Q: How does a binder grip a surface where greasy side chains lie beside charged ones? That is the problem posed by this site on UPF0102 protein CbuK_0265 from Coxiella burnetii.

The target sequence: MFSLTQKIGFNAEKTACRYLQKQGLSFITKNFRYKQGEIDLIMSDQSILVFIEVRYRRFSDFIHPVATVTPLKQRRLIKTELHYLQKHRLLDKISCRFDIVGITADRQITWIKNAIEVEY

The starting design, a 65-residue minibinder: EERDMTFDEFMNVLDAFDDANPGAEDDDDLVAALFSAFNSFRRRFGRRLSSALKRLLRFLQRLLS

Predicted structure:
């Protein structure tokens, strides 16, 4: 069952995944959900687990860096990340990071590593 | 004596927070309670924080500052 929003996100997710694979990341899973949170892509970068939020914009205006993810959204993403790590018994065993991939309608890609890191 | 949380208990606190207060990320009292619960959990955990737990800690500290 697909909503219009899910169909649009699916196309952007595929584009992001292919781009990141060309950058050397390996696909693990997509659309991991827990409660009110969802992580669009989970990939590995060698021994680092990478949690990815894919953002689609219709225009190439100001692309939202980490500052456009609200604190509520950040908390829910972090909670979902924690649940994934616990489910797979990785909570204290692996380095991980959270990235944002922004894609515009003209197919420009912005990859922001460590986007939910503390250095605001 | 202090009571440390398990991970499951901490996740329940986080879920209850989200369920009861969908726009509550700005409420200092609720954030402080969540931060206290997190500290109880990580103390029982007893190990160096993984990247994800460090991210949560710094996120909570930023909200309290």
């Amino acid at each position: 069952m697909f909503s219009l929003t899910q169909k649009i996100g699916f196309n952007a997710e595929k584009t992001a995944c292919r781009y990141l694979q060309k950058q050397g990341l390996s696909f693990i899973t997509k659309n991991f959900r827990y409660k009110q949170g969802e992580i669009d892509l989970i990939m590995s970068d060698q021994s680092i687990l990478v949690f990815i939020e894919v953002r689609y914009r219709r225009f190439s205006d100001f692309i939202h860096p980490v500052a456009t993810v609200t604190p509520l959204k950040q908390r829910r993403l972090i909670k979902t990340e924690l649940h994934y790590l616990q489910k797979h018994r990785l909570l204290d065993k692996i380095s991980c990071r959270f990235d944002i991939v922004g894609i515009t309608a003209d197919r420009q890609i912005t990859w922001i590593k460590n986007a939910i890191e503390v250095e605001y | 004596e202090e009571r440390d949380m398990t991970f499951d208990e901490f996740m329940n606190v986080l879920d209850a927070f989200d369920d009861a207060n969908p726009g509550a990320e700005d409420d200092d009292d609720l954030v402080a309670a969540l931060f206290s619960a997190f500290n109880s959990f990580r103390r029982r955990f007893g190990r160096r924080l993984s990247s994800a737990l460090k991210r949560l800690l710094r996120f909570l500290q930023r909200l309290l500052s």

A: In general, it has to cover nonpolar surface without leaving buried charges unpaired. All structures and effects on binding here are computed rather than measured, reflecting a model's judgment of the interface.

Q: The first candidate combines D18V and F59Y. Binder D18, in helix 1, forms salt bridges with target R75 and K79, while F59, in helix 3, rests on target R75 and I78. What happens?

A: It ranks far worse than the start, with no reliable bound arrangement. Lost charge pairing is a plausible cause, but this candidate cannot separate the two mutations.

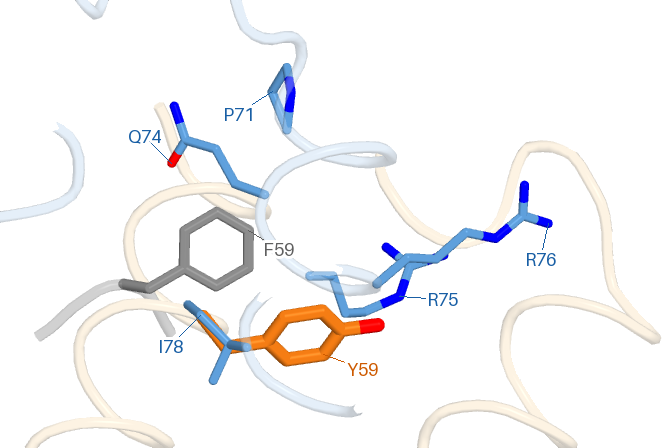
F59Y overlaid on the earlier pose near target R75 and I78, with the old side chain gray, the new orange and target residues blue. Each close-up shows one of several predicted models, with close polar atoms joined by dashes; the discussion ignores those that don't recur across predictions.

Q: What about L63I, at a helix 3 position without steady target contact?

A: Predicted affinity is essentially unchanged, so the start stays. Isoleucine finds no lasting partner either.

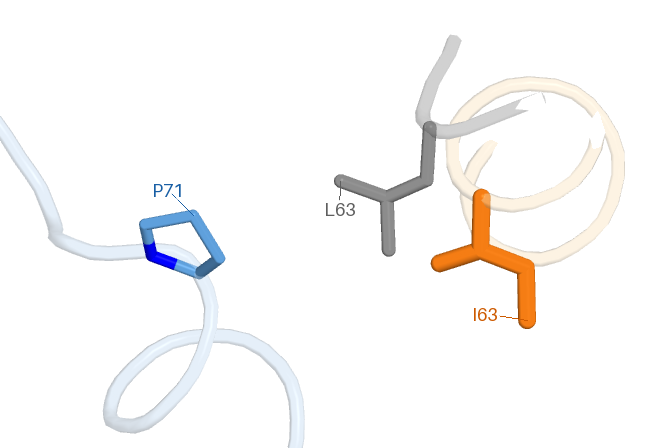
L63I near target P71.

Q: M11, in binder helix 1, nestles among target Y34, K79, L82 and H83. How does M11K fare?

A: It ranks far worse, and the binder cannot be placed with confidence. Lysine probably buries a charge in a partly nonpolar pocket, beside the already positive target K79.

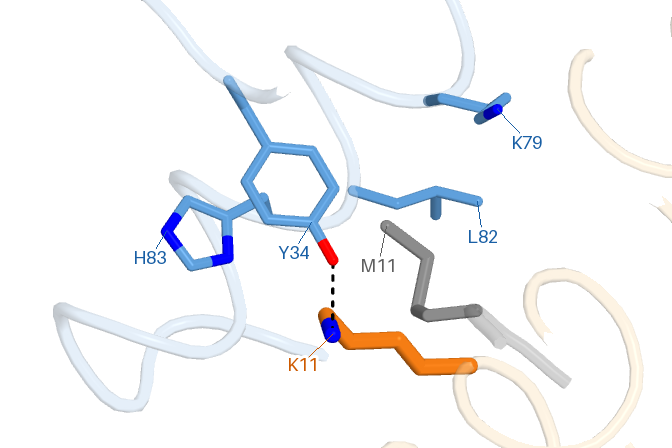
M11K among target Y34, K79, L82 and H83.

Q: A24D changes a loop residue with no regular target partner. What follows?

A: Predicted affinity is far higher, making this the running best. D24 has no steady partner either, so contacts don't explain the gain. Its negative charge might complement the target's basic helix or settle the binder's loop.

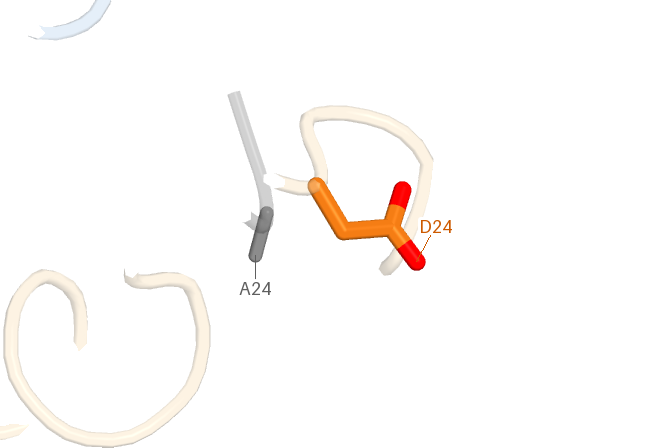
A24D, with no target residue close enough to draw.

Q: With A24D carried forward, what does D28E do in helix 2, where the aspartate makes no lasting target contact?

A: The candidate ranks about level and is not kept. Glutamate preserves the charge and also stays off the target, though binder R62 loses touch with target V118.

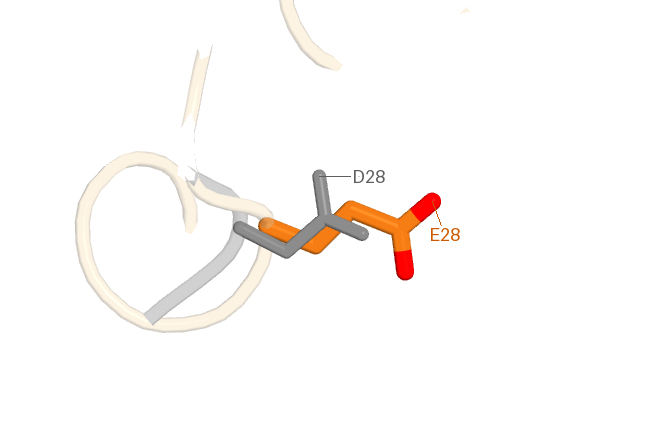
D28E, with no target residue within drawing range.

Q: Next come L14A and F59R together. Binder L14, in helix 1, lies against target K79, and F59 now covers target Q74, R75 and I78.

A: The pair ranks far below the running best and yields no dependable complex. Both mutations remove nonpolar surface, and arginine may also repel target R75, so either could be responsible.

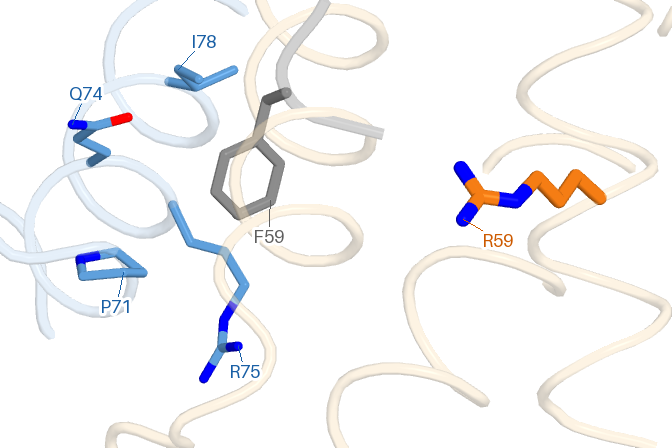
F59R overlaid on the earlier pose near target Q74, R75 and I78.

Q: And L56D, where the helix 3 leucine meets target I78?

A: Predicted affinity is far lower, and the binding geometry becomes uncertain. Aspartate would likely have to shed water against isoleucine without gaining a polar partner.

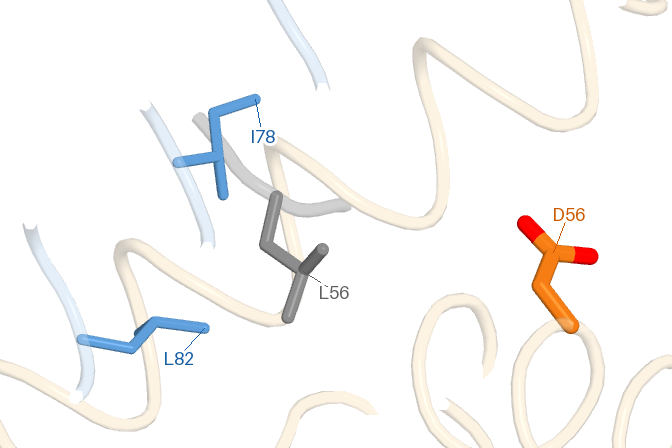
L56D overlaid on the earlier pose beside target I78 and L82.

Q: Binder P22, in a loop, only grazes target L72 and R75. What comes of P22F?

A: It ranks far worse, with no trustworthy placement. So slight a contact hardly explains that; perhaps the loop needs proline's rigidity or cannot fit the larger ring.

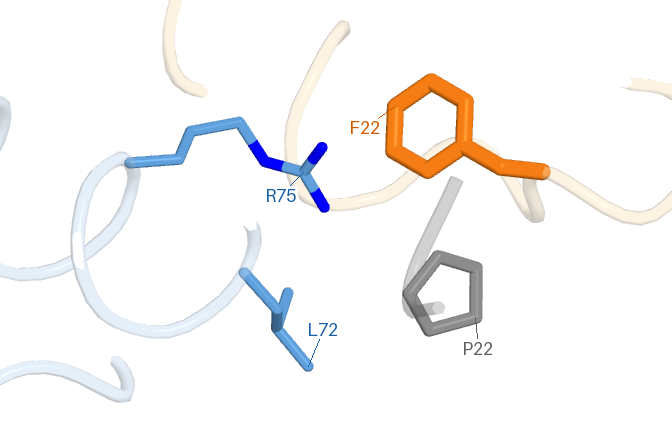
P22F overlaid on the earlier pose near target L72 and R75.

Q: What about D18V alone? The aspartate both touches and pairs its charge with target R75 and K79.

A: This ranks far worse too, leaving no convincing complex. The loss now traces to one mutation, presumably because valine cannot balance those positive charges.

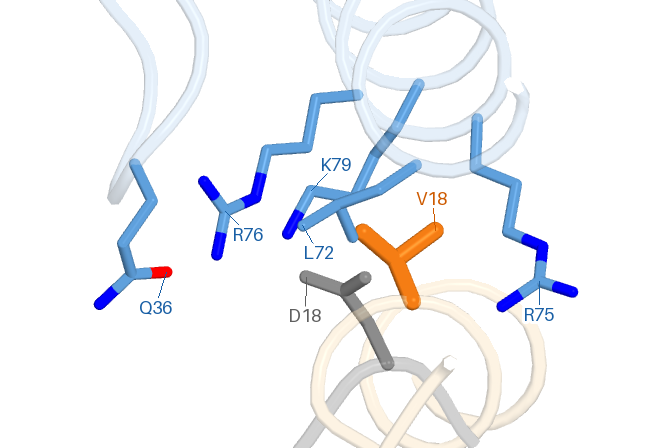
D18V near target R75, R76 and K79.

Q: N21E and E25V both alter the binder's loop. N21 has a backbone hydrogen bond to target R75, while E25 has no steady partner. What is the result?

A: Predicted affinity is far lower, and no pose is credible. A change in loop shape could be the reason, but neither mutation can be singled out.

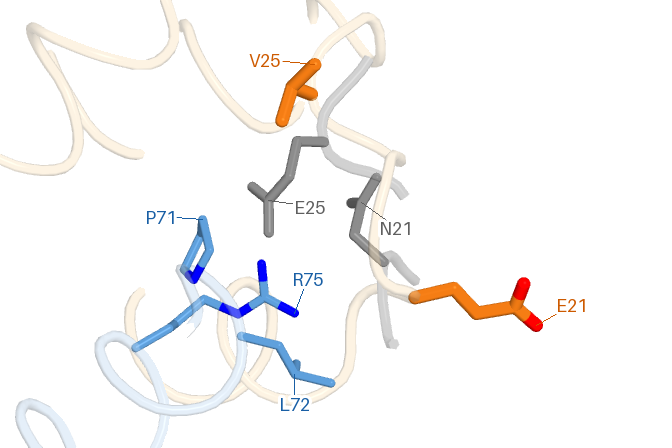
N21E and E25V overlaid on the earlier pose near target P71, L72 and R75.

Q: F7Y adds a hydroxyl to a helix 1 ring that sits on target L82, Q86 and L91. Does it matter?

A: The ranking hardly moves, so F7 stays. Tyrosine touches only target Q86, binder R62 leaves target V118, and binder D26 gains a salt bridge to target R75. These shifts may offset one another.

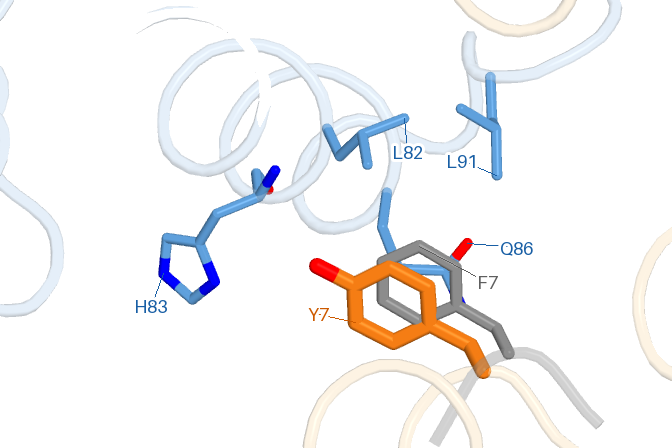
F7Y near target L82, Q86 and L91.

Q: How does F59Y do alone, replacing the ring against target Q74, R75 and I78?

A: It ranks better and joins A24D in the running best. Tyrosine keeps those contacts, reaches target P71, and hydrogen bonds to that residue's backbone and to target R75. Binder D18 gains a salt bridge to target R76, and binder D26 one to target R75. The hydroxyl seems to add polar anchoring while preserving packing, which suggests D18V drove the first candidate's decline.

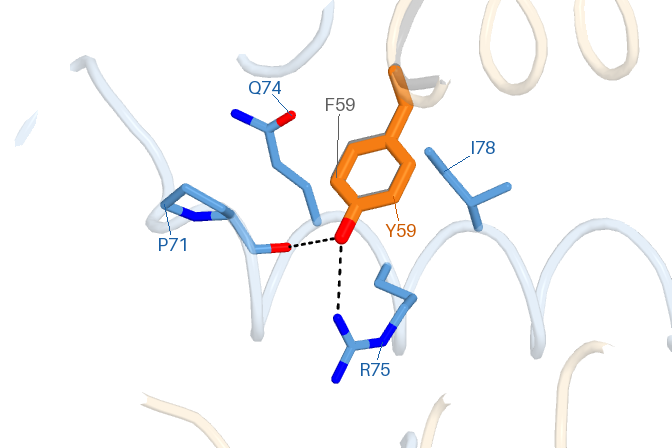
F59Y beside target P71, Q74, R75 and I78.

Q: L53W enlarges a helix 3 residue that leans on target L91. With what effect?

A: Predicted affinity is lower. Tryptophan adds contact with target L82, but binder S50 loses its hydrogen bond to the backbone of target L91, and binder F45 and S51 part from target D92 and S95, respectively. The bulk probably displaces its neighbors.

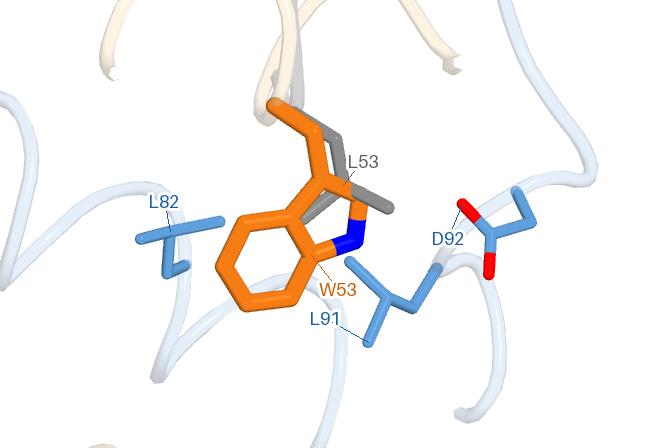
L53W near target L82, L91 and D92.

Q: Now F7V comes with D26F. Binder F7 contacts target L82, Q86 and L91, and loop residue D26 pairs with target R75.

A: That candidate ranks worse. Valine misses target L82, and F26 merely brushes target R75. Despite new contacts elsewhere, binder D18 loses its salt bridge to target R76, and binder Y59 its hydrogen bond to target R75. Reduced packing and lost charge pairing could each contribute.

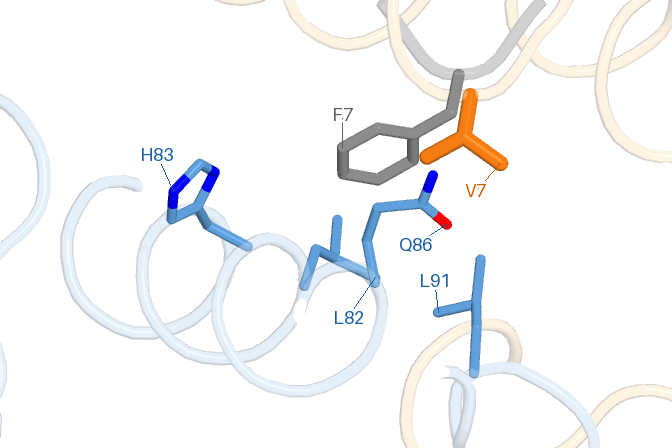
F7V near target L82, Q86 and L91.

Q: What of A52Q with R58D, both in helix 3? A52 sits against target E81, and R58 skims target E117.

A: Together they rank far worse. Glutamine shifts to target L85 and C96, D58 has no steady partner, and losses elsewhere include binder D26's salt bridge. Crowding at position 52 or repulsion from target E117 might be responsible.

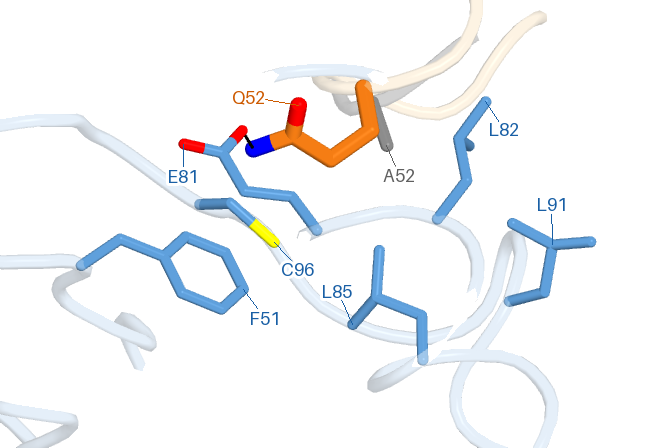
A52Q near target E81, L85 and C96.

Q: Binder L63 still lacks a steady contact. What does L63R change?

A: Predicted affinity stays much the same, and leucine is retained. Arginine reaches target P71, but this contact at the rim apparently adds little.

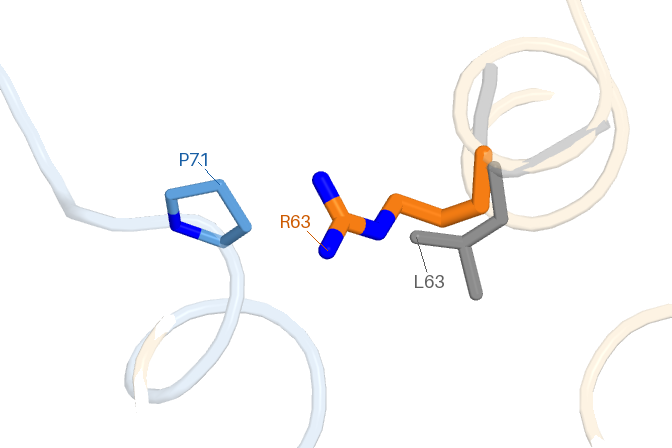
L63R beside target P71.

Q: And F45N, in helix 2, where the ring lies against target D92?

A: It ranks below the running best. Asparagine scarcely reaches target L91 and D92, while binder M11 trades target Y34 and K79 for H83 and Q86. The ring may help hold the whole binder in position.

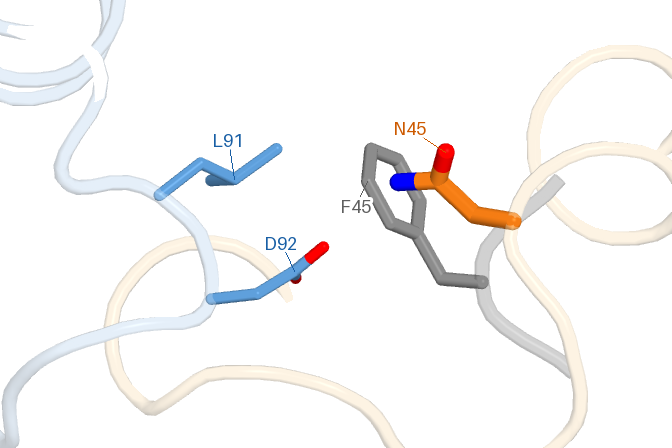
F45N near target L91 and D92.

Q: L53G and R58K replace the leucine on target L91 and the arginine just touching target E117. How do they do?

A: Predicted affinity is far lower. Glycine only grazes target L82, lysine finds no regular partner, and binder helix 1 loses contacts. Glycine could leave a cavity and loosen helix 3, though its effect isn't isolated.

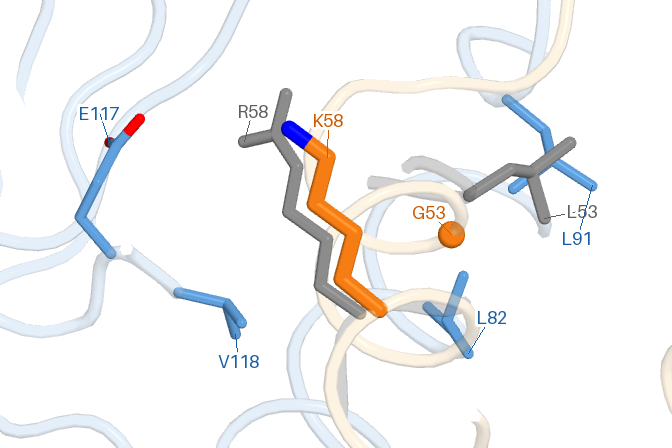
L53G and R58K near target L82, L91 and E117.

Q: What about L14F with D28E? Binder L14 now touches target R75 and K79, while D28 still has no lasting partner.

A: This ranks better and becomes the running best. F14 meets the same residues, E28 stays off the target, and binder Y59 loses its contacts with target P71. Since D28E alone was neutral earlier, L14F is the likelier cause, perhaps by covering more of the hydrocarbon stems of target R75 and K79.

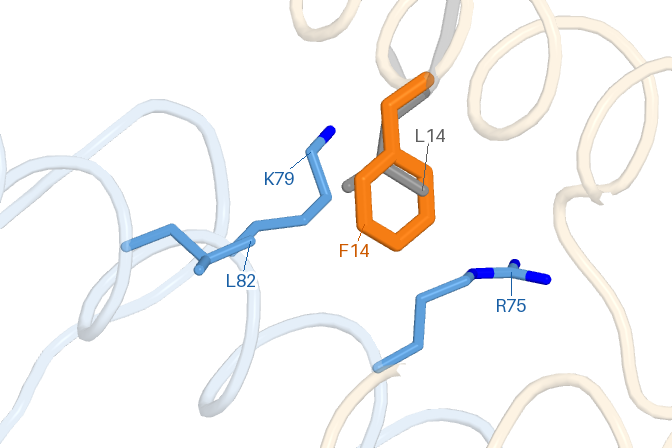
L14F near target R75, K79 and L82.

Q: Which design ranks best overall?

A: The one carrying L14F, A24D, D28E and F59Y. It ranks far better than the start, and its interface is confidently predicted.

Its sequence: EERDMTFDEFMNVFDAFDDANPGDEDDEDLVAALFSAFNSFRRRFGRRLSSALKRLLRYLQRLLS

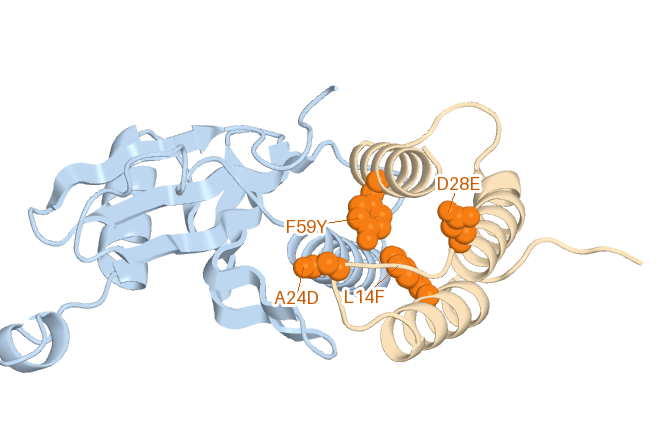
The final complex, with the target pale blue, the binder pale orange and side chains that differ from the start as orange spheres.

Q: So what does this target want from a binder?

A: The predictions favor acidic residues facing its basic helix: binder D18 between target R75 and K79, supported by binder D15 and D26, with D24 in the loop. In the opposite charge pairing, binder R55 meets target E81 and E117, while binder S50 and S51 hydrogen bond to the target backbone, though no candidate varies these three.

For packing, they favor binder F14 and Y59 along target R75, binder M11 by target Y34, and leucines at binder 53 and 56 against target L91 and I78. Aromatic rings suit binder positions 7 and 45, while 28 and 63 appear tolerant. They disfavor burying charge at 11 or 56, removing it at 18, replacing P22 with a bulky ring, and overfilling position 53.